# Mutating a nanobody against a fibronectin type-III domain

The target is a fibronectin type-III domain-containing protein from Acidobacteriota, possibly just one domain of it.

Target sequence: MDELTPKQCEAIAQNHAIELRFTKPAGLTLEVWRREGDTTGWELIAATTRQRYVDRPTKPGQYYEYRTRAKKGEAVSDFSPSTVVYGK

Starting nanobody: DVQLQESGGGLVQAGGSLRLSCAASGSVSNFFIMGWWRQAPGKEREFVARISRGGRTLLADSVKGRFTISIDSAENTLALQMNRLKPEDTAVYYCFASSDRQYWGQGTQVTVSS

This is the structural model for those sequences.
């Protein structure tokens, strides 16, 4: 599973949204995890085979942090490096 | 395809209560996050409340202490209990859910009269 550890995702702030873009093998499932400025905990927000995910809506000026990990059946990889982005 | 349908909106006097429900075409357990947003005329869509699969909730400051979010697994619904309603709570309330992507309902109108 460690060889499937995802690269750091790109995060692009848009009007009240954050678009995440992934570089991963086709068909691989990524769990998407997020934390917000006023919360201290990471939260699983999606699990997708797509090359992108739009977190909408998001609050302008709010701190967001994202990380991903690959999932294959019950097995999971290590987490990617996280990406910090402020809502727009 | 996932479909979300809100119900329970209507007209209520200030100080009153309403309970919104959101039915999902699939199991609610398939979502990682479900929640509610609202949009008043002429304003941007505003976060109201969300609940995670593990039961953790987050409410907007403007509704803390008045609104409660819950999932009823037996009825396969997301609920929003709204107490001590104010005219500024008047809005279309949208259900949302997150799994492979975010899904939105069509909305239900809540009108709070003074």
């Amino acid at each position: 599973m460690d060889e499937l550890t995802p690269k750091q995702c790109e995060a692009i702030a848009q009007n009240h949204a954050i678009e995440l873009r992934f570089t991963k093998p086709a068909g691989l499932t990524l769990e998407v995890w997020r934390r917000e400025g006023d919360t201290t905990g990471w939260e699983l927000i999606a699990a997708t085979t797509r090359q992108r995910y739009v977190d909408r809506p998001t609050k302008p000026g709010q701190y967001y942090e994202y990380r991903t990990r690959a999932k294959k059946g019950e097995a999971v990889s290590d987490f990617s490096p996280s990406t910090v982005v402020y809502g727009k | 395809d996932v479909q979300l349908q809100e119900s329970g909106g209507g007209l209520v006097q200030a100080g009153g209560s309403l309970r919104l429900s959101c039915a999902a075409s699939g199991s609610v357990s398939n979502f990682f996050i479900m929640g509610w947003w609202r949009q008043a005329p002429g304003k941007e869509r505003e976060f109201v409340a969300r609940i995670s699969r593990g039961g953790r909730t987050l409410l907007a400051d403007s509704v803390k202490g008045r609104f409660t979010i819950s999932i009823d697994s037996a009825e396969n619904t997301l609920a929003l209990q709204m107490n001590r309603l104010k005219p500024e709570d008047t809005a279309v309330y949208y259900c949302f859910a997150s799994s492979d992507r975010q899904y939105w309902g069509q909305g239900t109108q809540v009108t709070v009269s003074s």

The site spans strand residues Arg34, Glu36, Glu43 through Thr48 and Tyr53 through Asp55, plus loop residues His16, Arg50, Arg56 and Pro57. Numbering is sequential along each chain, with no antibody scheme, and both partners have an Arg50.

All structures and binding effects here, however believable, are computed rather than measured. Each mutant is built on the current lead, initially the starting nanobody, and compared with it.

## Aspartate 100 to serine

Predicted affinity falls sharply. In the nanobody's CDR3, Asp100 hydrogen-bonds to target Thr48 through its backbone. Serine could do the same, yet the mutant has no reliable pose, which suggests that the side chain matters too.

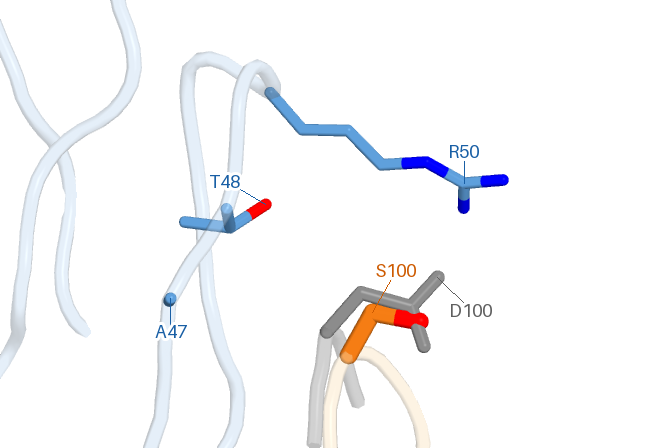
Aspartate 100 to serine near target Ala47, Thr48 and Arg50, with the old side chain gray, the new one orange and target residues blue. Only one of the repeated predictions is pictured each time, with dashes for its possible hydrogen bonds; the text goes by what most predictions agree on, which may be fewer bonds.

## Phenylalanine 32 to glutamine, serine 99 to asparagine

This pair is computed to be strongly unfavorable. Phe32 in CDR1 rests on target Leu44, Ile45, Ala46 and Ala47, while Ser99 in CDR3 makes a backbone-to-backbone hydrogen bond with Ala47. Polar glutamine may suit that hydrophobic patch poorly, but the mutant's placement is uncertain and either mutation could be responsible.

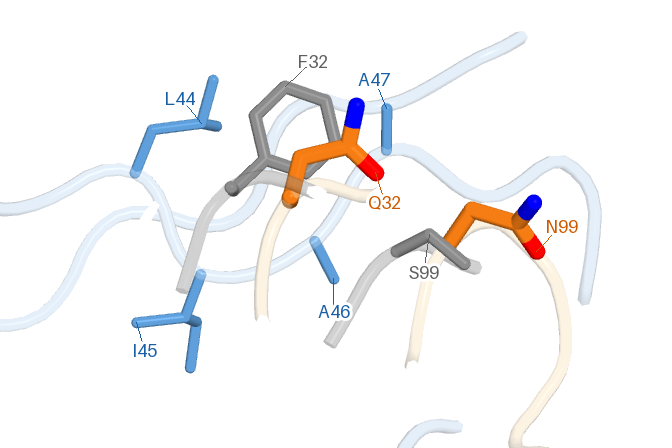
Phenylalanine 32 to glutamine and serine 99 to asparagine, beside target Leu44 through Ala47.

## Arginine 50 to lysine, aspartate 100 to arginine

The mutations are predicted to be very harmful. The nanobody's Arg50, in CDR2, forms salt bridges with target Glu36 and Glu43, despite lying near target Arg34. Lysine keeps the charge with less reach, while arginine at 100 brings positive charge toward the target's Arg50. No dependable pose shows which matters more.

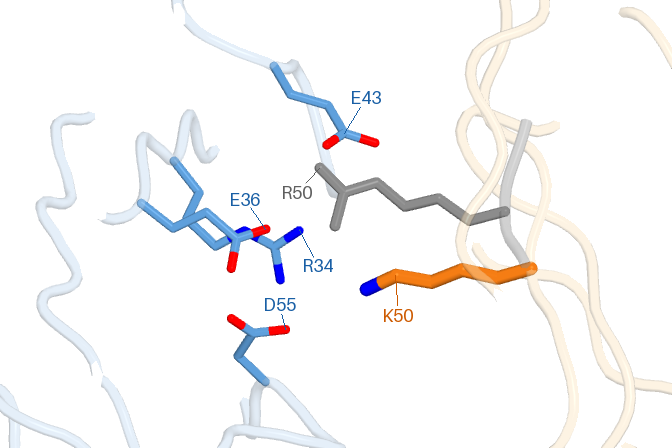
Arginine 50 to lysine, with target Arg34, Glu36, Glu43 and Asp55.

## Phenylalanine 32 to histidine, serine 99 to leucine

Predicted affinity decreases steeply, and the binding mode becomes uncertain. Histidine offers the target's Leu44–Ala47 patch a smaller, more polar ring. Leucine adds bulk where the two backbones meet at target Ala47. Either could disturb the fit.

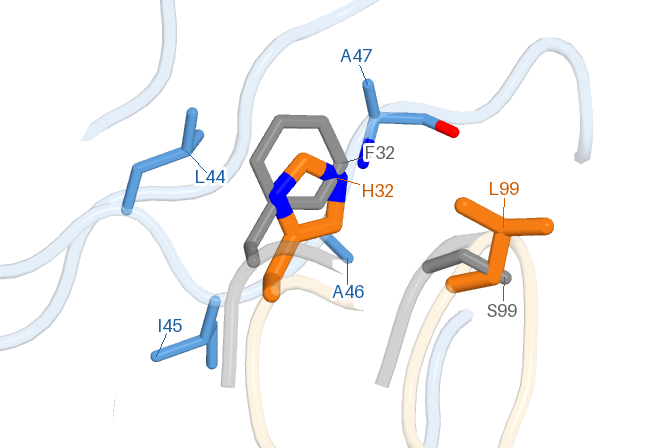
Phenylalanine 32 to histidine and serine 99 to leucine, beside target Leu44 through Ala47.

## Phenylalanine 32 to tyrosine, arginine 101 to asparagine

The combination is computed to be unfavorable. Tyr32 covers the same four target residues as phenylalanine. In CDR3, Asn101 removes a positive charge from beside target Arg50, but only grazes that residue and Tyr53. Relieving repulsion would ordinarily help, so the contacts do not explain the decline.

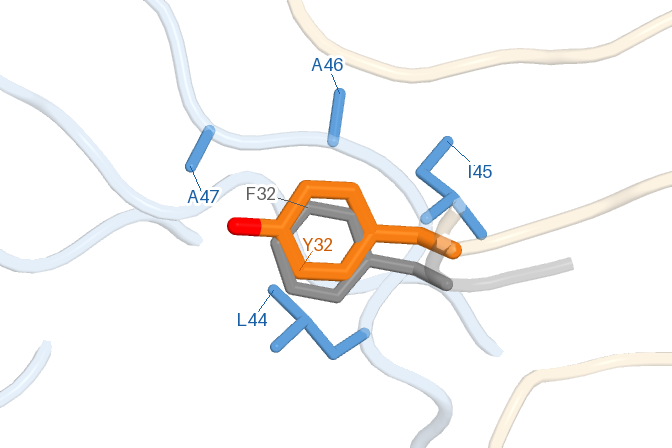
Phenylalanine 32 to tyrosine, beside target Leu44 through Ala47.

## Serine 98 to proline, aspartate 100 to tryptophan

Here predicted affinity drops a long way, with no trustworthy pose. Ser98 in CDR3 hydrogen-bonds to target Tyr53 and the backbone of target Ile45. Proline has no hydroxyl and constrains the loop, while tryptophan puts a large ring in place of a small acid. Their effects cannot be separated.

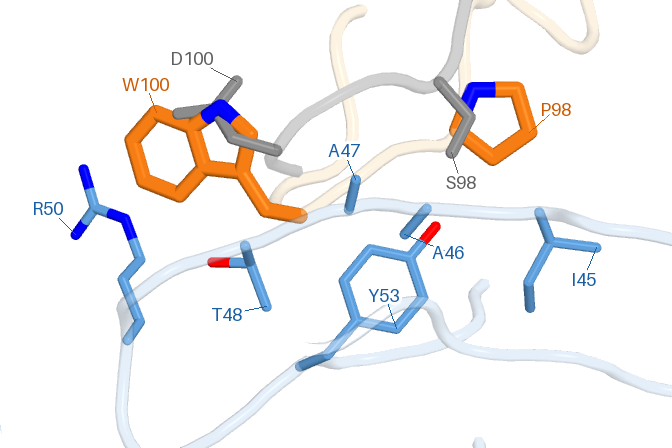
Serine 98 to proline and aspartate 100 to tryptophan, laid onto the earlier design's pose near target Ile45 through Thr48, Arg50 and Tyr53.

## Isoleucine 33 to alanine, glutamine 102 to glutamate

These mutations are predicted to be severely harmful. Ile33 in CDR1 packs against target Glu43 and Ile45. Gln102 in CDR3 lies against target Tyr53 and Arg56 and hydrogen-bonds to the Arg56 backbone. Alanine removes packing surface, and glutamate lacks the amide's hydrogen-bond donor, but the mutant cannot be placed reliably enough to test either explanation.

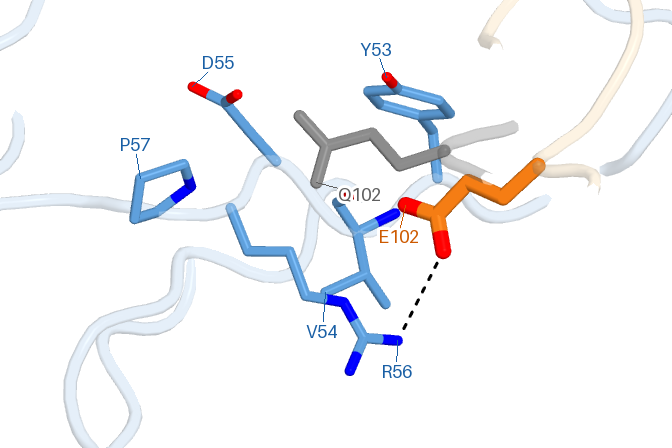
Glutamine 102 to glutamate, with target Tyr53 through Pro57.

## Phenylalanine 32 to isoleucine, arginine 50 to histidine

A large fall in predicted affinity follows, and no convincing pose emerges. Isoleucine remains hydrophobic but presents a different shape to target Leu44–Ala47. Histidine is short and mostly neutral, so it probably cannot maintain the salt bridges to target Glu36 and Glu43.

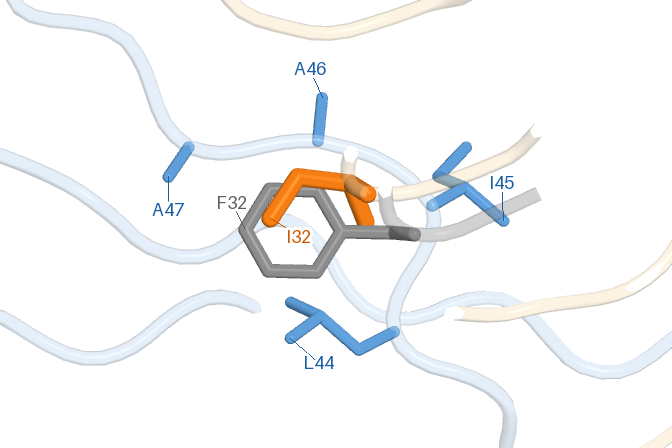
Phenylalanine 32 to isoleucine, beside target Leu44 through Ala47.

## Serine 52 to alanine, serine 98 to glycine

Predicted affinity decreases. Ser52 in CDR2 packs against target Glu43 and hydrogen-bonds to it, while Ser98 links to target Ile45 and Tyr53. Removing both hydroxyls plausibly costs hydrogen bonds, although the mutant's pose is too uncertain to confirm this.

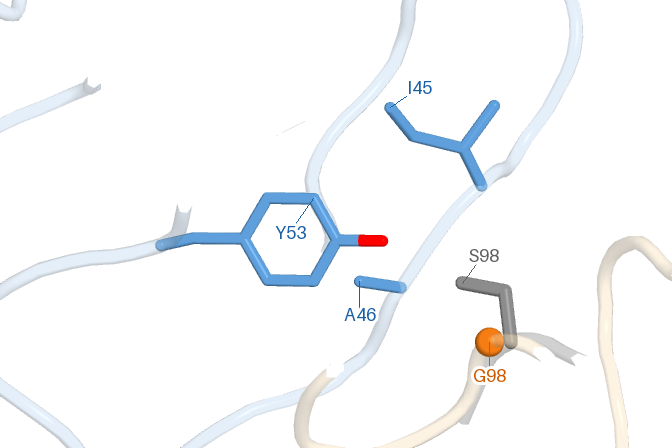
Serine 98 to glycine, with target Ile45, Ala46 and Tyr53.

## Leucine 58 to valine, arginine 101 to isoleucine

Predicted affinity rises, and this mutant becomes the current lead. Leu58 in CDR2 only brushes target Glu36, and valine makes no persistent contact. Ile101 packs against target Arg50, where arginine had set like charges together, and the nanobody's Asp100 gains packing on target Thr48.

Trading repulsion for packing is the likeliest explanation, since an arginine's aliphatic stem can support a hydrophobic neighbor. It would also fit the lack of benefit in the Asn101 mutant, though neither mutation here is tested alone.

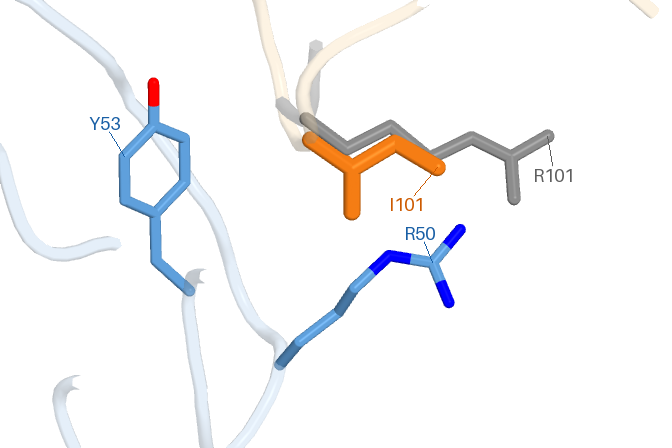
Arginine 101 to isoleucine, with target Arg50 and Tyr53.

## Phenylalanine 32 to leucine, serine 98 to aspartate

Against the current lead, this pair is computed to be highly unfavorable and yields no reliable pose. Leucine offers less surface to target Leu44–Ala47. Aspartate puts a charge where serine bonds to target Ile45 and Tyr53, and it cannot normally donate a hydrogen bond as the hydroxyl can.

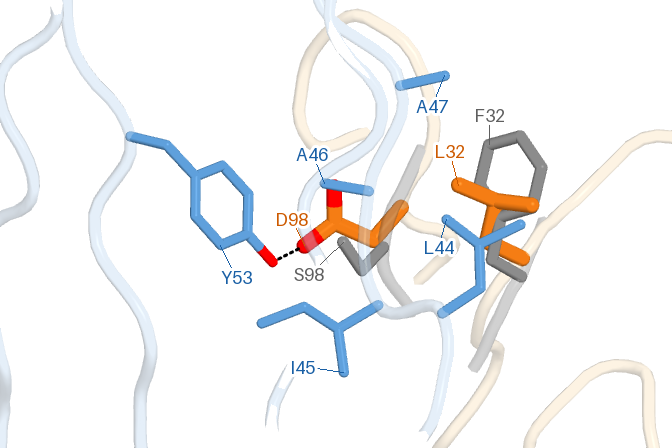
Phenylalanine 32 to leucine and serine 98 to aspartate, with target Leu44 through Ala47 and Tyr53.

## Phenylalanine 32 to tryptophan, isoleucine 33 to lysine

The predicted effect is very harmful. Both original residues pack on the target strand around Ile45. Tryptophan may crowd it, and lysine brings charge to a partly hydrophobic contact, even with target Glu43 nearby. With the pose unresolved, both explanations remain guesses.

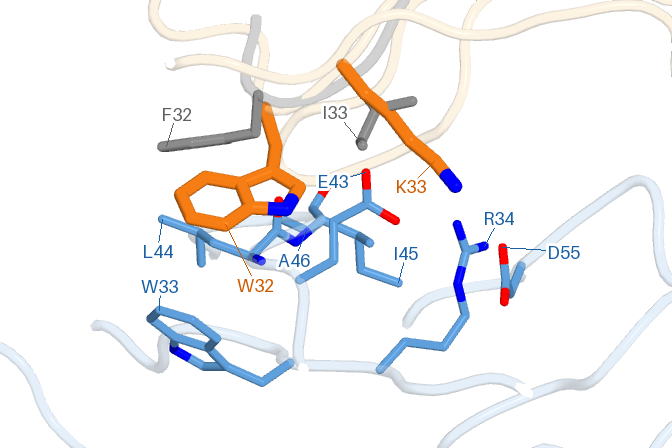
Phenylalanine 32 to tryptophan and isoleucine 33 to lysine, laid onto the earlier design's pose near target Trp33, Arg34, Glu43 through Ala46 and Asp55.

## Isoleucine 33 to alanine

On its own, this mutation makes predicted affinity fall sharply. Alanine loses the packing on target Glu43 and Ile45. Farther away, the nanobody's Gln102 loses a hydrogen bond that the current lead makes to target Asp55, and framework Phe47 replaces Trp104 against target Pro57. These distant changes suggest that Ile33 helps seat the whole nanobody.

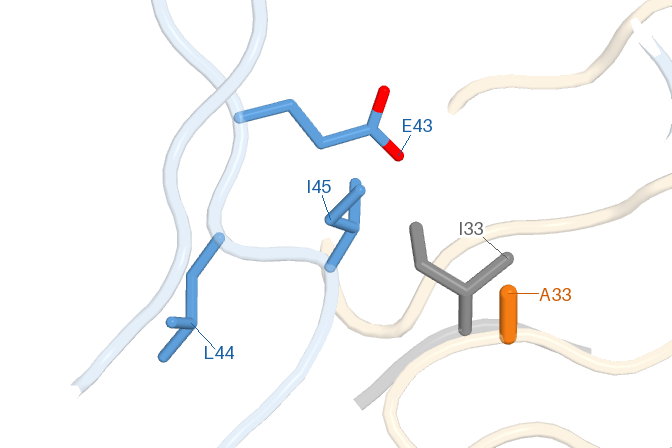
Isoleucine 33 to alanine, with target Glu43, Leu44 and Ile45.

## Phenylalanine 32 to methionine, serine 52 to asparagine

The pair is predicted to be helpful and is carried into the current lead. Met32 keeps the packing on target Leu44–Ala47, while Asn52 gives up serine's hydrogen bond and scarcely reaches target Glu43. Flexible methionine may fit the patch more closely, but the contacts show no obvious gain, and neither mutation can be credited individually.

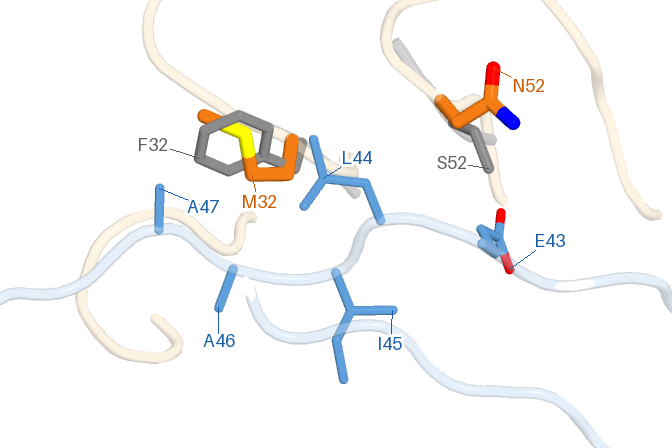
Phenylalanine 32 to methionine and serine 52 to asparagine, with target Glu43 through Ala47.

## Serine 99 to glycine

Predicted affinity increases, so Gly99 joins the current lead. The backbone-to-backbone hydrogen bond with target Ala47 persists, and the contacts alone do not account for the gain. Glycine may let the loop meet the strand with less strain, which would fit the poor results of mutants carrying asparagine or leucine here.

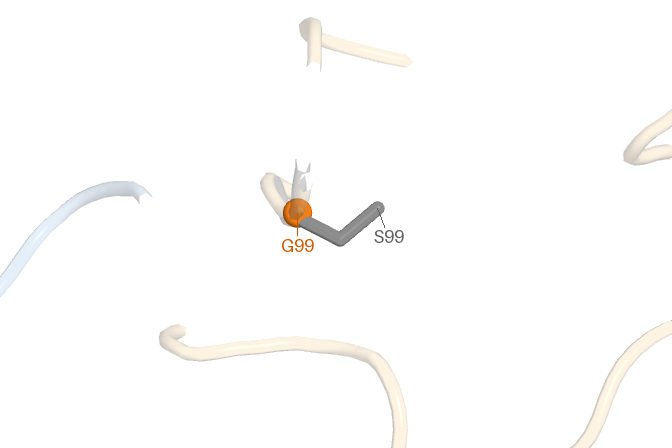
Serine 99 to glycine, with no target residue close enough to be drawn.

## Glycine 99 to tyrosine, aspartate 100 to glycine

This mutant is computed to be strongly unfavorable, and its position on the target is uncertain. In the current lead, Asp100 forms a salt bridge with target Arg50 besides its packing and backbone bond at target Thr48. Glycine cannot make that bridge, and tyrosine may obstruct the close approach to target Ala47.

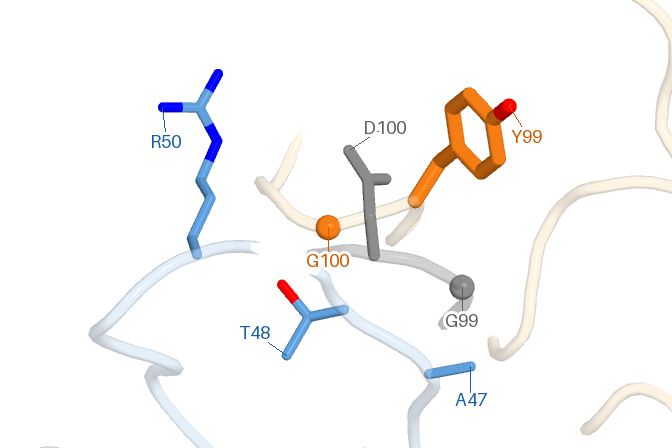
Glycine 99 to tyrosine and aspartate 100 to glycine, with target Ala47, Thr48 and Arg50.

## Aspartate 100 to threonine

Predicted affinity decreases greatly. Threonine retains the backbone hydrogen bond to target Thr48 but no longer packs against it, and it merely rests on target Arg50 where aspartate made a salt bridge. Together with the serine mutant, this suggests that a small polar residue cannot replace the negative charge.

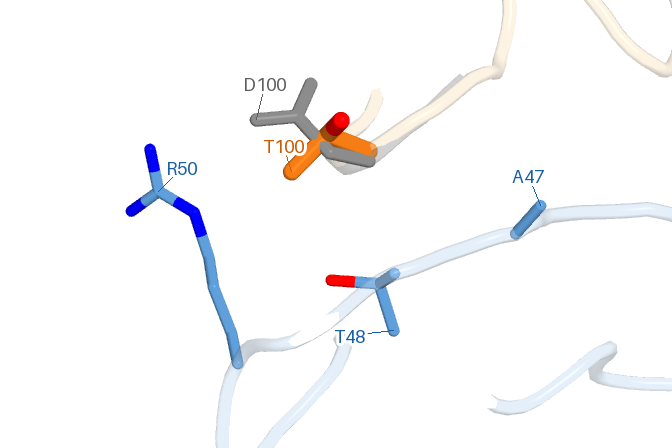
Aspartate 100 to threonine, with target Ala47, Thr48 and Arg50.

## The resulting design and what the target wants

The best design carries Met32, Asn52, Val58, Gly99 and Ile101. Its predicted binding is far better than that of the starting nanobody, and its interface is modelled with confidence.

Final sequence: DVQLQESGGGLVQAGGSLRLSCAASGSVSNFMIMGWWRQAPGKEREFVARINRGGRTVLADSVKGRFTISIDSAENTLALQMNRLKPEDTAVYYCFASGDIQYWGQGTQVTVSS

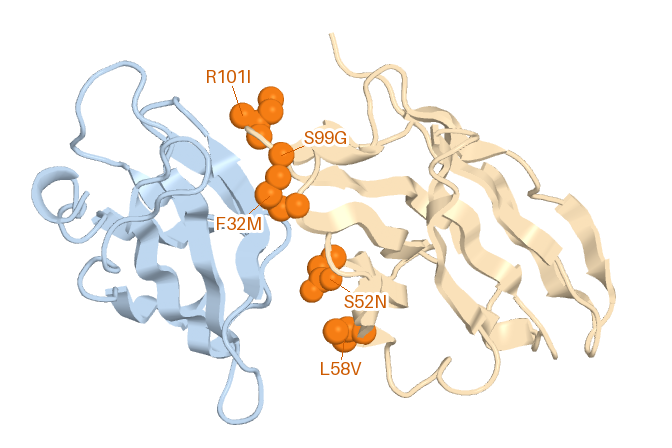
The final complex, with the target pale blue, the nanobody pale orange and side chains that differ from the start as orange spheres.

The predictions favor hydrophobic cover for the target's Leu44–Ala47 strand, supplied by the nanobody's Met32 and Ile33. In CDR3, they favor glycine at 99, bonded to the backbone of target Ala47, followed by an acid at 100 and a hydrophobic residue at 101 that both engage target Arg50. Single mutants support Ile33, Gly99 and Asp100 directly, whereas Met32 and Ile101 are tested only in pairs.

The modelled interface also retains the nanobody's Arg50 against target Glu36 and Glu43, Ser98 bonded to target Ile45 and Tyr53, and Gln102 bonded to target Tyr53, Asp55 and Arg56. Framework Trp37 and Trp104 pack on target Pro57.

The predictions argue most clearly against shrinking the nanobody's Ile33 or neutralizing its Asp100. More tentatively, they disfavor bulk at 99, positive charge facing target Arg50, and replacing the nanobody's Arg50 or Ser98.